The site on YaaA, an S4 domain-containing protein from Bacillota, poses a problem of mixed chemistry. A short stretch of helix and the neighbouring loops present backbone groups, polar and charged side chains, and a few small hydrophobic residues. A binder has to cover the nonpolar parts while making up for the hydrogen bonds to water that it displaces.

The target sequence is: MKVTITTEFITLGQFLKHADLVATGGQVKPFLESNTVLVNNQPTVQRGKKLYPGDSISIRGKMYLLVKR

The starting binder is a 124-residue nanobody: EVQLVESGGGVVQPGGSLRLSCAASGFAIRRYYLYWYRQAAGIERELIASISRAGTTEYVDSVKGRFTISRDNSENTMYLQMNSLRAEDTGLYYCTALRAGESGGYNGEIYEYWGQGTLVTVSS

In silico complex, binder last:
Amino acid sequence: MKVTITTEFITLGQFLKHADLVATGGQVKPFLESNTVLVNNQPTVQRGKKLYPGDSISIRGKMYLLVKR
Amino acid sequence: EVQLVESGGGVVQPGGSLRLSCAASGFAIRRYYLYWYRQAAGIERELIASISRAGTTEYVDSVKGRFTISRDNSENTMYLQMNSLRAEDTGLYYCTALRAGESGGYNGEIYEYWGQGTLVTVSS
């Protein structure tokens, strides 16, 4: 799946909201506690981690490719 | 001092089973995401299994259905049950523990620990 951003980067917490994996920012922490997130095949646990166009995000066996408009 | 120590590796025939343990000291695993990696000769380390803080597990396709990751927070230990072992499972197996700092990692703060590895050899 492709996820489009208009900025230079977004944080992992912003990505989760942007991709509709959580409804609000308050849901980010419990989501991360219950799920393994890989960024470029590396475990990533910080909601503040910056994600850039070209990054690959894996959650629940699904792959997301971050792209810039 | 913080340590992760893997044990339970050894030599086993194809189709056999092994149970790996990863014992933590100097910190409590309860607040950590835990992972198993393996490294075959000449290849980069591969993440093969994960268990979240809440106990939700994920596996790569090559081990799914054969390997089971688990955690026992009261024993401060993580495990990998490896069944139906194949020659391609041969390698050095590492456990890791990872959590974000209190700011959610906005300041780059993470806590990450690695074991030294335990060798698994699957040979006929």

Residues are numbered sequentially along each chain, not by an antibody scheme. All structures and outcomes here are computed, and none has been confirmed by experiment. Each variant is made from, and compared with, the best design so far, called the parent.

## Variant 1: S52R

The predicted outcome of S52R is a large loss of binding. In the parent, this CDR2 serine hydrogen-bonds to the backbone of target E33 and rests against S34 at the end of the helix. The variant cannot be placed reliably on the target, so it is only an inference that arginine is too long for this spot.

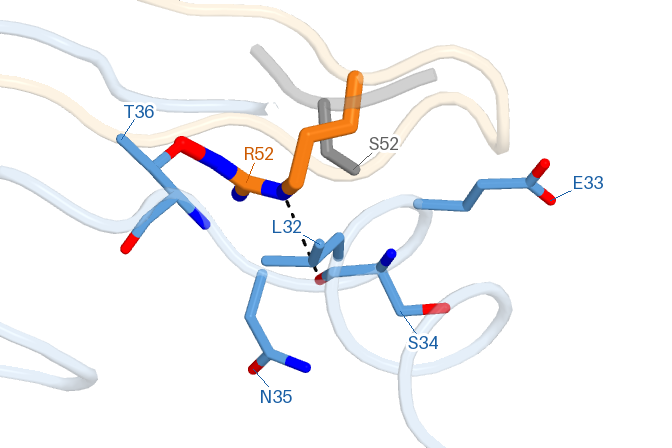
S52R beside target residues L32 to T36, with the old side chain in gray, the new one in orange and the target in blue. Throughout, dashed lines are the polar contacts of just the one model drawn; only those that persist from model to model count as bonds in the text.

## Variant 2: T56S

Introduced into CDR2, T56S has essentially no effect on predicted binding. Serine keeps the hydrogen bond that threonine makes to the backbone of target S34, which suggests that the threonine methyl group contributes little. The parent is retained.

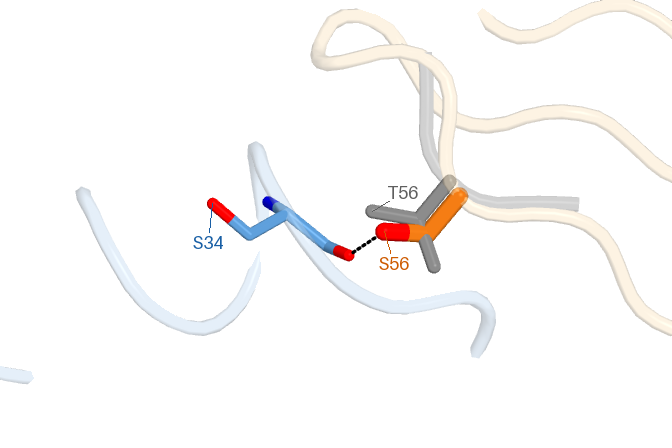
T56S with target S34.

## Variant 3: Y106D

Under Y106D, the modelled interface becomes neither stronger nor weaker. The CDR3 tyrosine lies against target R47 and G48, whereas aspartate only grazes Q46, G48 and K49. Binder A100 also loses contact with target V45. The aromatic ring appears dispensable, but removing it gains nothing, and the parent stands.

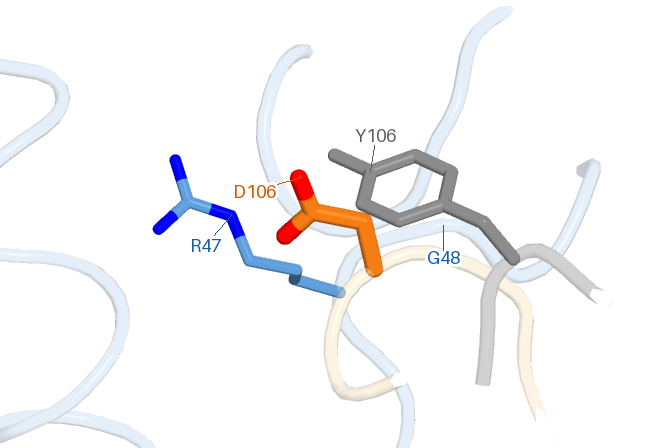
Y106D with target R47 and G48, the parent superimposed on the new pose.

## Variant 4: S52W

S52W is predicted to make a far worse binder. Tryptophan replaces the small hydroxyl side chain that bonds to the backbone of target E33, and no dependable pose emerges. A rigid indole probably cannot fit where CDR2 approaches the helix so closely.

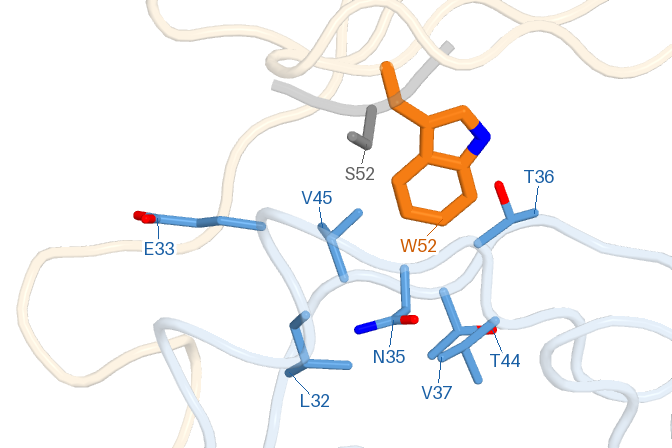
S52W among target L32, E33, N35, T36, V37, T44 and V45.

## Variant 5: Y106P

Once Y106P is made, the computed interaction stays about as strong as in the parent. Proline touches target K50 in place of R47 and G48, and binder S52 picks up a contact with target N35. This part of CDR3 seems to accept even a constrained backbone, though the mutation is not kept.

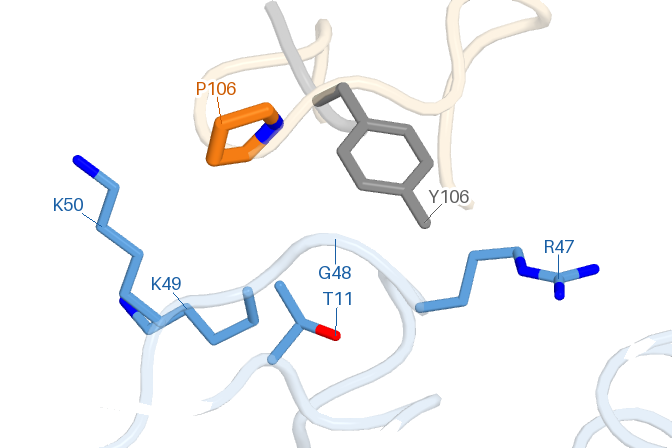
Y106P with target T11 and R47 to K50.

## Variant 6: R99K

With R99K, predicted binding holds steady. Arginine and lysine alike only brush target V45 from this CDR3 position. Exchanging one long cation for another at such a marginal contact would be expected to matter little, and the parent is unchanged.

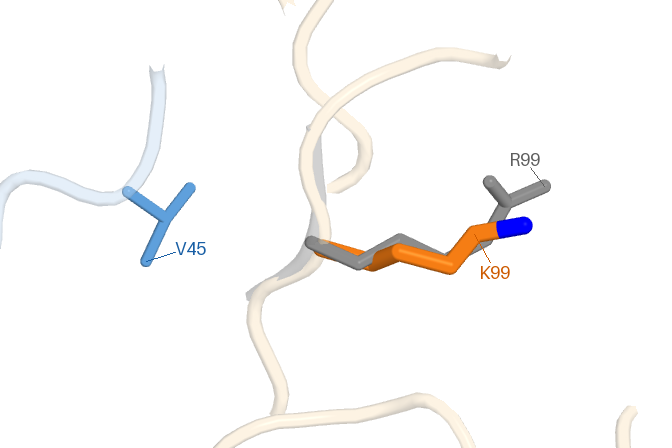
R99K with target V45.

## Variant 7: A100E

The outcome of A100E is a gain in predicted binding. Like alanine, the CDR3 glutamate sits against target V45 and Q46, while binder R53 loses its packing against target E33. The longer side chain may cover its partners better, but no new hydrogen bond or salt bridge appears, and the contacts do not really explain the gain. A100E is carried forward.

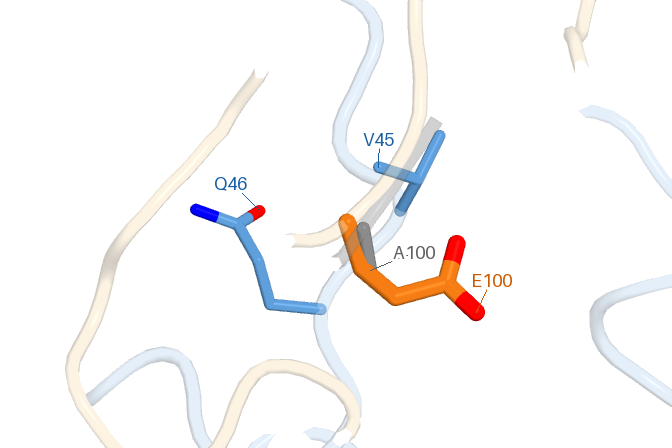
A100E with target V45 and Q46.

## Variant 8: T56N

Added to the A100E parent, T56N improves predicted binding. Asparagine preserves the hydrogen bond to the backbone of target S34. Binder R53 regains its packing against target E33, and binder Y106 loses contact with target G48. Since threonine and serine also bond to that backbone, the advantage may lie in the reach or geometry of the amide. The parent is now T56N/A100E.

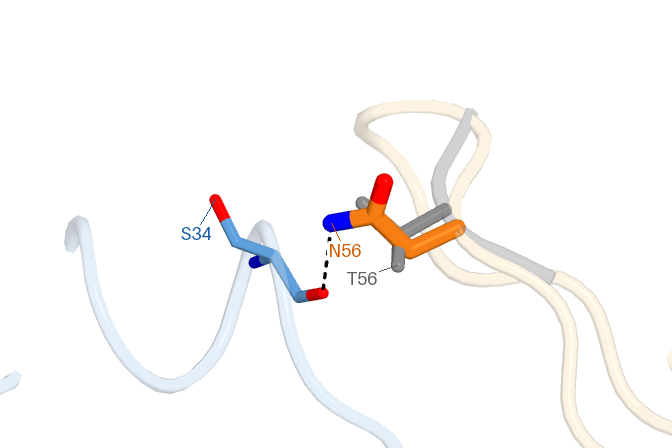
T56N with target S34.

## Variant 9: Y35I

Under Y35I, the interface is expected to become much weaker. The CDR1 tyrosine lies against target P43, and aromatic rings generally pair well with proline. Isoleucine is hydrophobic but shorter and branched, and the variant has no trustworthy pose. Hydrophobicity alone seems insufficient here.

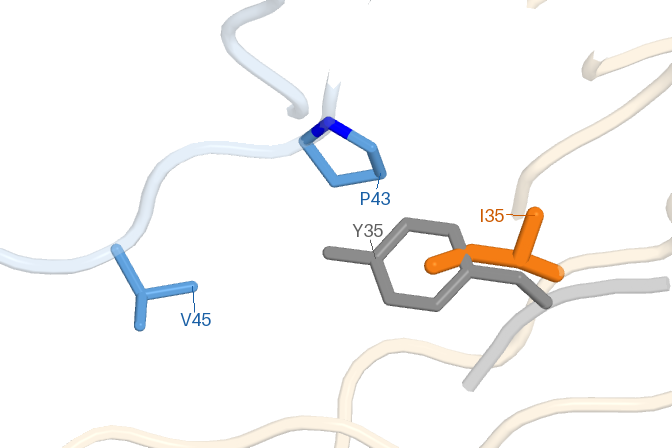
Y35I with target P43 and V45.

## Variant 10: Y35V

Y35V makes for a far worse binder in the prediction. Valine hardly reaches target P43, the tyrosine's partner. Binder Y33 now engages target T36 and P43, giving up its packing on L32 and its hydrogen bonds to the L32 and E33 backbone. The ring at binder position 35 may therefore both cover the proline and keep its neighbour directed at the helix.

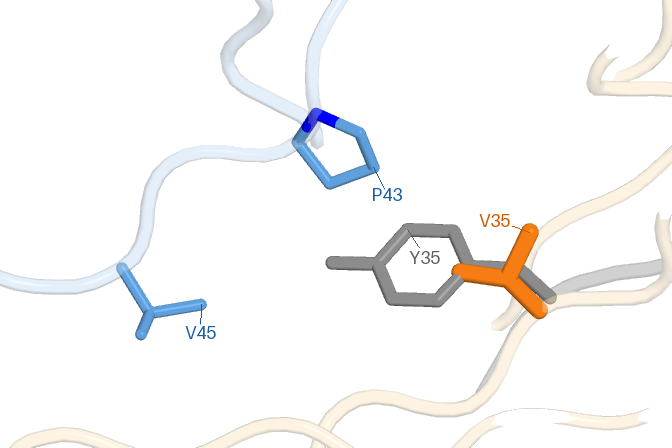
Y35V with target P43 and V45.

## Variant 11: I110D

Once I110D is made, the modelled interaction is weakened. The CDR3 aspartate keeps isoleucine's contact with target Q46 and even adds a hydrogen bond to it. Elsewhere, however, target E33 loses its hydrogen bond from binder Y33 and its packing with binder R53, and binder G105 loses a backbone hydrogen bond to target G48. These losses, perhaps with the cost of desolvating a carboxylate, seem to outweigh the new bond.

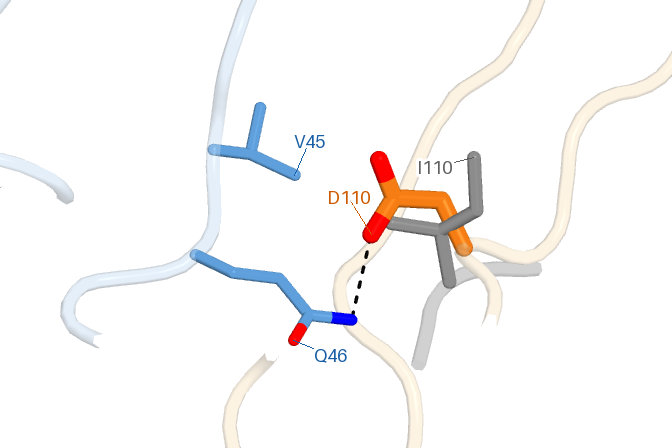
I110D with target V45 and Q46.

## Variant 12: E58S

With E58S, predicted binding deteriorates. In the current parent, this CDR2 glutamate leans on target T36, which serine scarcely reaches. Lost reach is the simplest reading, although the mutation also removes a negative charge, and the two effects cannot be separated.

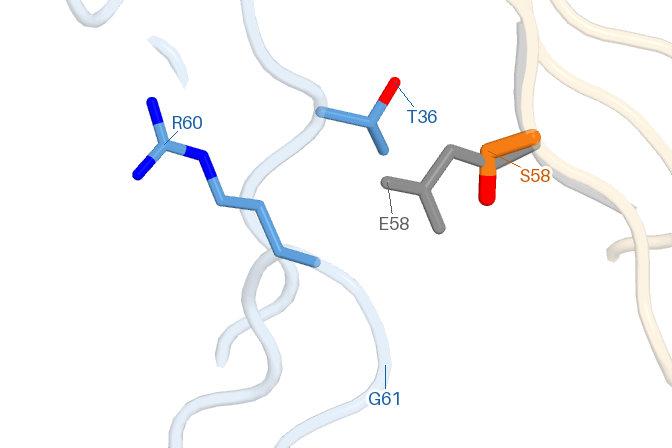
E58S with target T36, R60 and G61.

## Variant 13: Y106W

The computed outcome of Y106W is no real change in binding. Tryptophan stays against target R47 but lacks the hydrogen bond that tyrosine makes to it in this parent. Binder G105 gains a backbone hydrogen bond to that arginine, while binder E100 loses contact with target Q46. The loop appears to trade contacts evenly, and tyrosine stays.

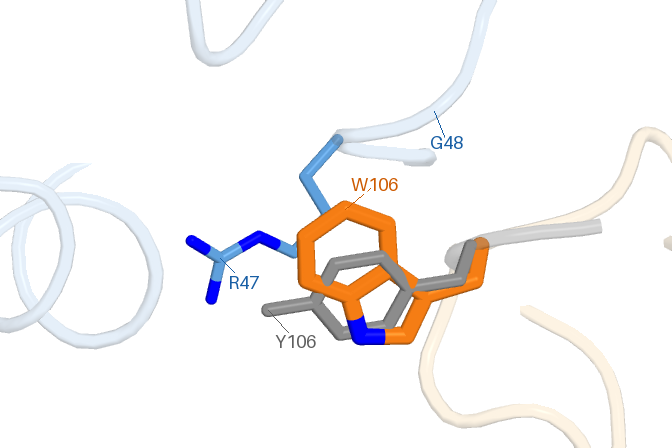
Y106W with target R47 and G48.

## Variant 14: R53Y

Introduced into CDR2, R53Y severely impairs predicted binding. The parent's arginine lies against target E33, and their backbones are hydrogen-bonded. The tyrosine variant yields no pose reliable enough to interpret. Plausibly, a flexible cation suits this acidic neighbour much better than a neutral, rigid ring does.

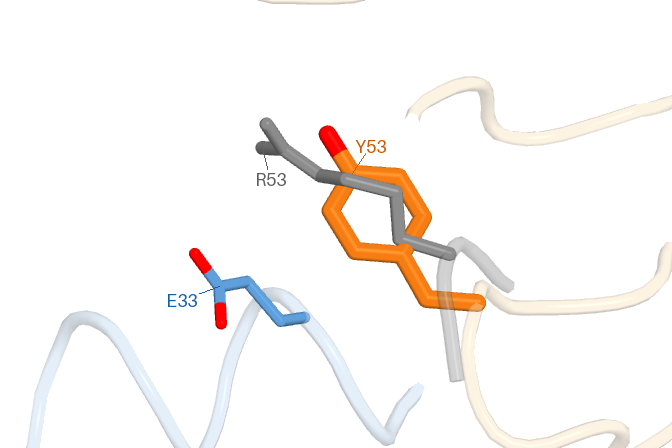
R53Y with target E33.

## Variant 15: S52K

Under S52K, the predicted interface becomes much weaker. Lysine spreads over target E33 to T36 and hydrogen-bonds to T36, as binder E58 now does too. But serine's bonds to the backbone of target E33 and S34 are gone. Binder Y33 and R53 also lose their bonds to the target E33 backbone, and binder S50 its packing against target T36. Together with arginine and tryptophan, this suggests that a large residue here pries CDR2 away from the helix.

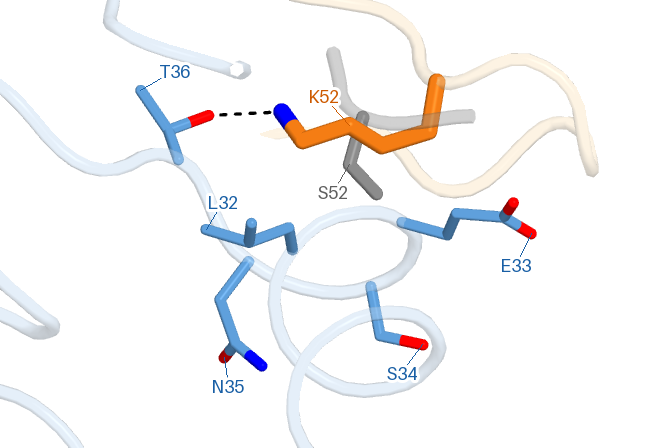
S52K beside target residues L32 to T36.

## Variant 16: S50M

S50M is predicted to make a better binder. The CDR2 methionine gives up serine's hydrogen bond to target T36, but still lies against that residue and extends to L38. Binder E58 shifts from target T36 to R60, and binder Y33 lets go of target E33. Covering the leucine with a flexible nonpolar side chain probably more than repays the lost hydrogen bonds. The parent becomes S50M/T56N/A100E.

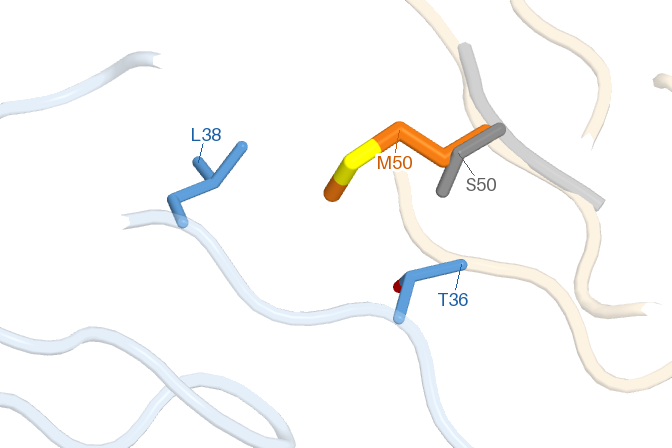
S50M with target T36 and L38.

## Variant 17: Y106D

When Y106D is made in this parent, predicted binding is preserved. Tyrosine's hydrogen bond to target R47 and its packing on R47 and G48 give way to contacts with target K49 and K50, including a salt bridge to K49 and hydrogen bonds to the G48 and K50 backbone. These may only offset what is lost, since charged groups also interact well with water. The mutation is not kept.

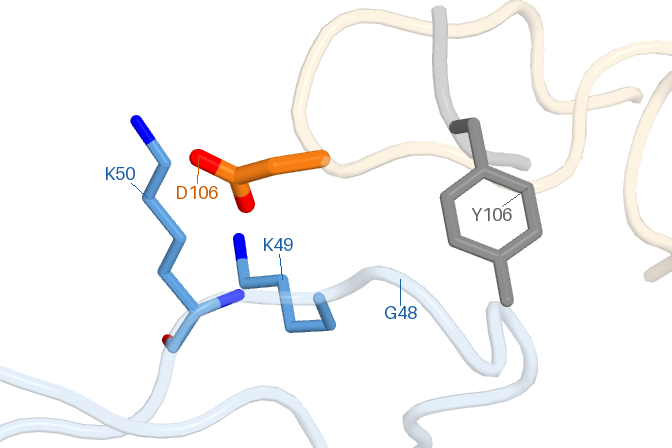
Y106D with target G48, K49 and K50, the parent superimposed on the new pose.

## Variant 18: M50T

With M50T, modelled binding falls below the parent's. Threonine restores a hydrogen bond to target T36 but no longer reaches L38. Binder Y33 regains contact with target E33, while binder S52 and E58 lose target N35 and R60, respectively. Both small hydroxyl residues thus trail methionine, supporting the idea that nonpolar reach matters more here than a hydrogen bond.

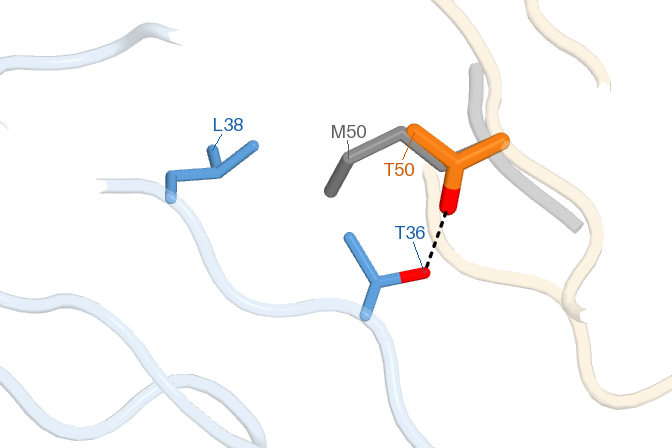
M50T with target T36 and L38.

## What the target asks of a binder

The best design of the series is S50M/T56N/A100E, which has a confidently modelled interface and is predicted to bind far better than the starting nanobody.

Its sequence is: EVQLVESGGGVVQPGGSLRLSCAASGFAIRRYYLYWYRQAAGIERELIAMISRAGNTEYVDSVKGRFTISRDNSENTMYLQMNSLRAEDTGLYYCTALREGESGGYNGEIYEYWGQGTLVTVSS

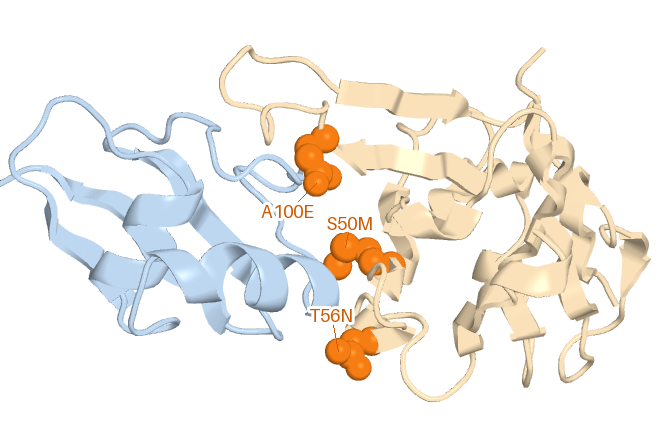
The whole final complex, with the target in pale blue, the binder in pale orange and the S50M, T56N and A100E side chains as orange spheres.

The predictions favor a close polar fit to the end of the target helix, L32 to S34. Binder Y33, S52, R53, A54 and N56 all hydrogen-bond to its backbone, and R53 also forms a salt bridge with target E33. Among the residues tried, the preferences are a small serine at binder position 52, arginine at 53 and asparagine at 56.

Beside the helix, they favor side chains long enough to cover the target loops: methionine at binder position 50 over target T36 and L38, and an aromatic tyrosine at 35 over target P43, which binder L47 and L98 also contact. Glutamate is preferred at binder position 58, near target T36 and R60, and at 100, against target V45 and Q46. Nonpolar isoleucine does better than aspartate at binder position 110. Position 106 tolerates very different side chains, and 99 accepts lysine.

The changes to avoid, on these predictions, are bulk at binder position 52, tyrosine at 53, branched aliphatic residues at 35, short polar ones at 50 or 58, and aspartate at 110. An added hydrogen bond or salt bridge is not enough in itself, and has to be weighed against the packing and backbone contacts it displaces.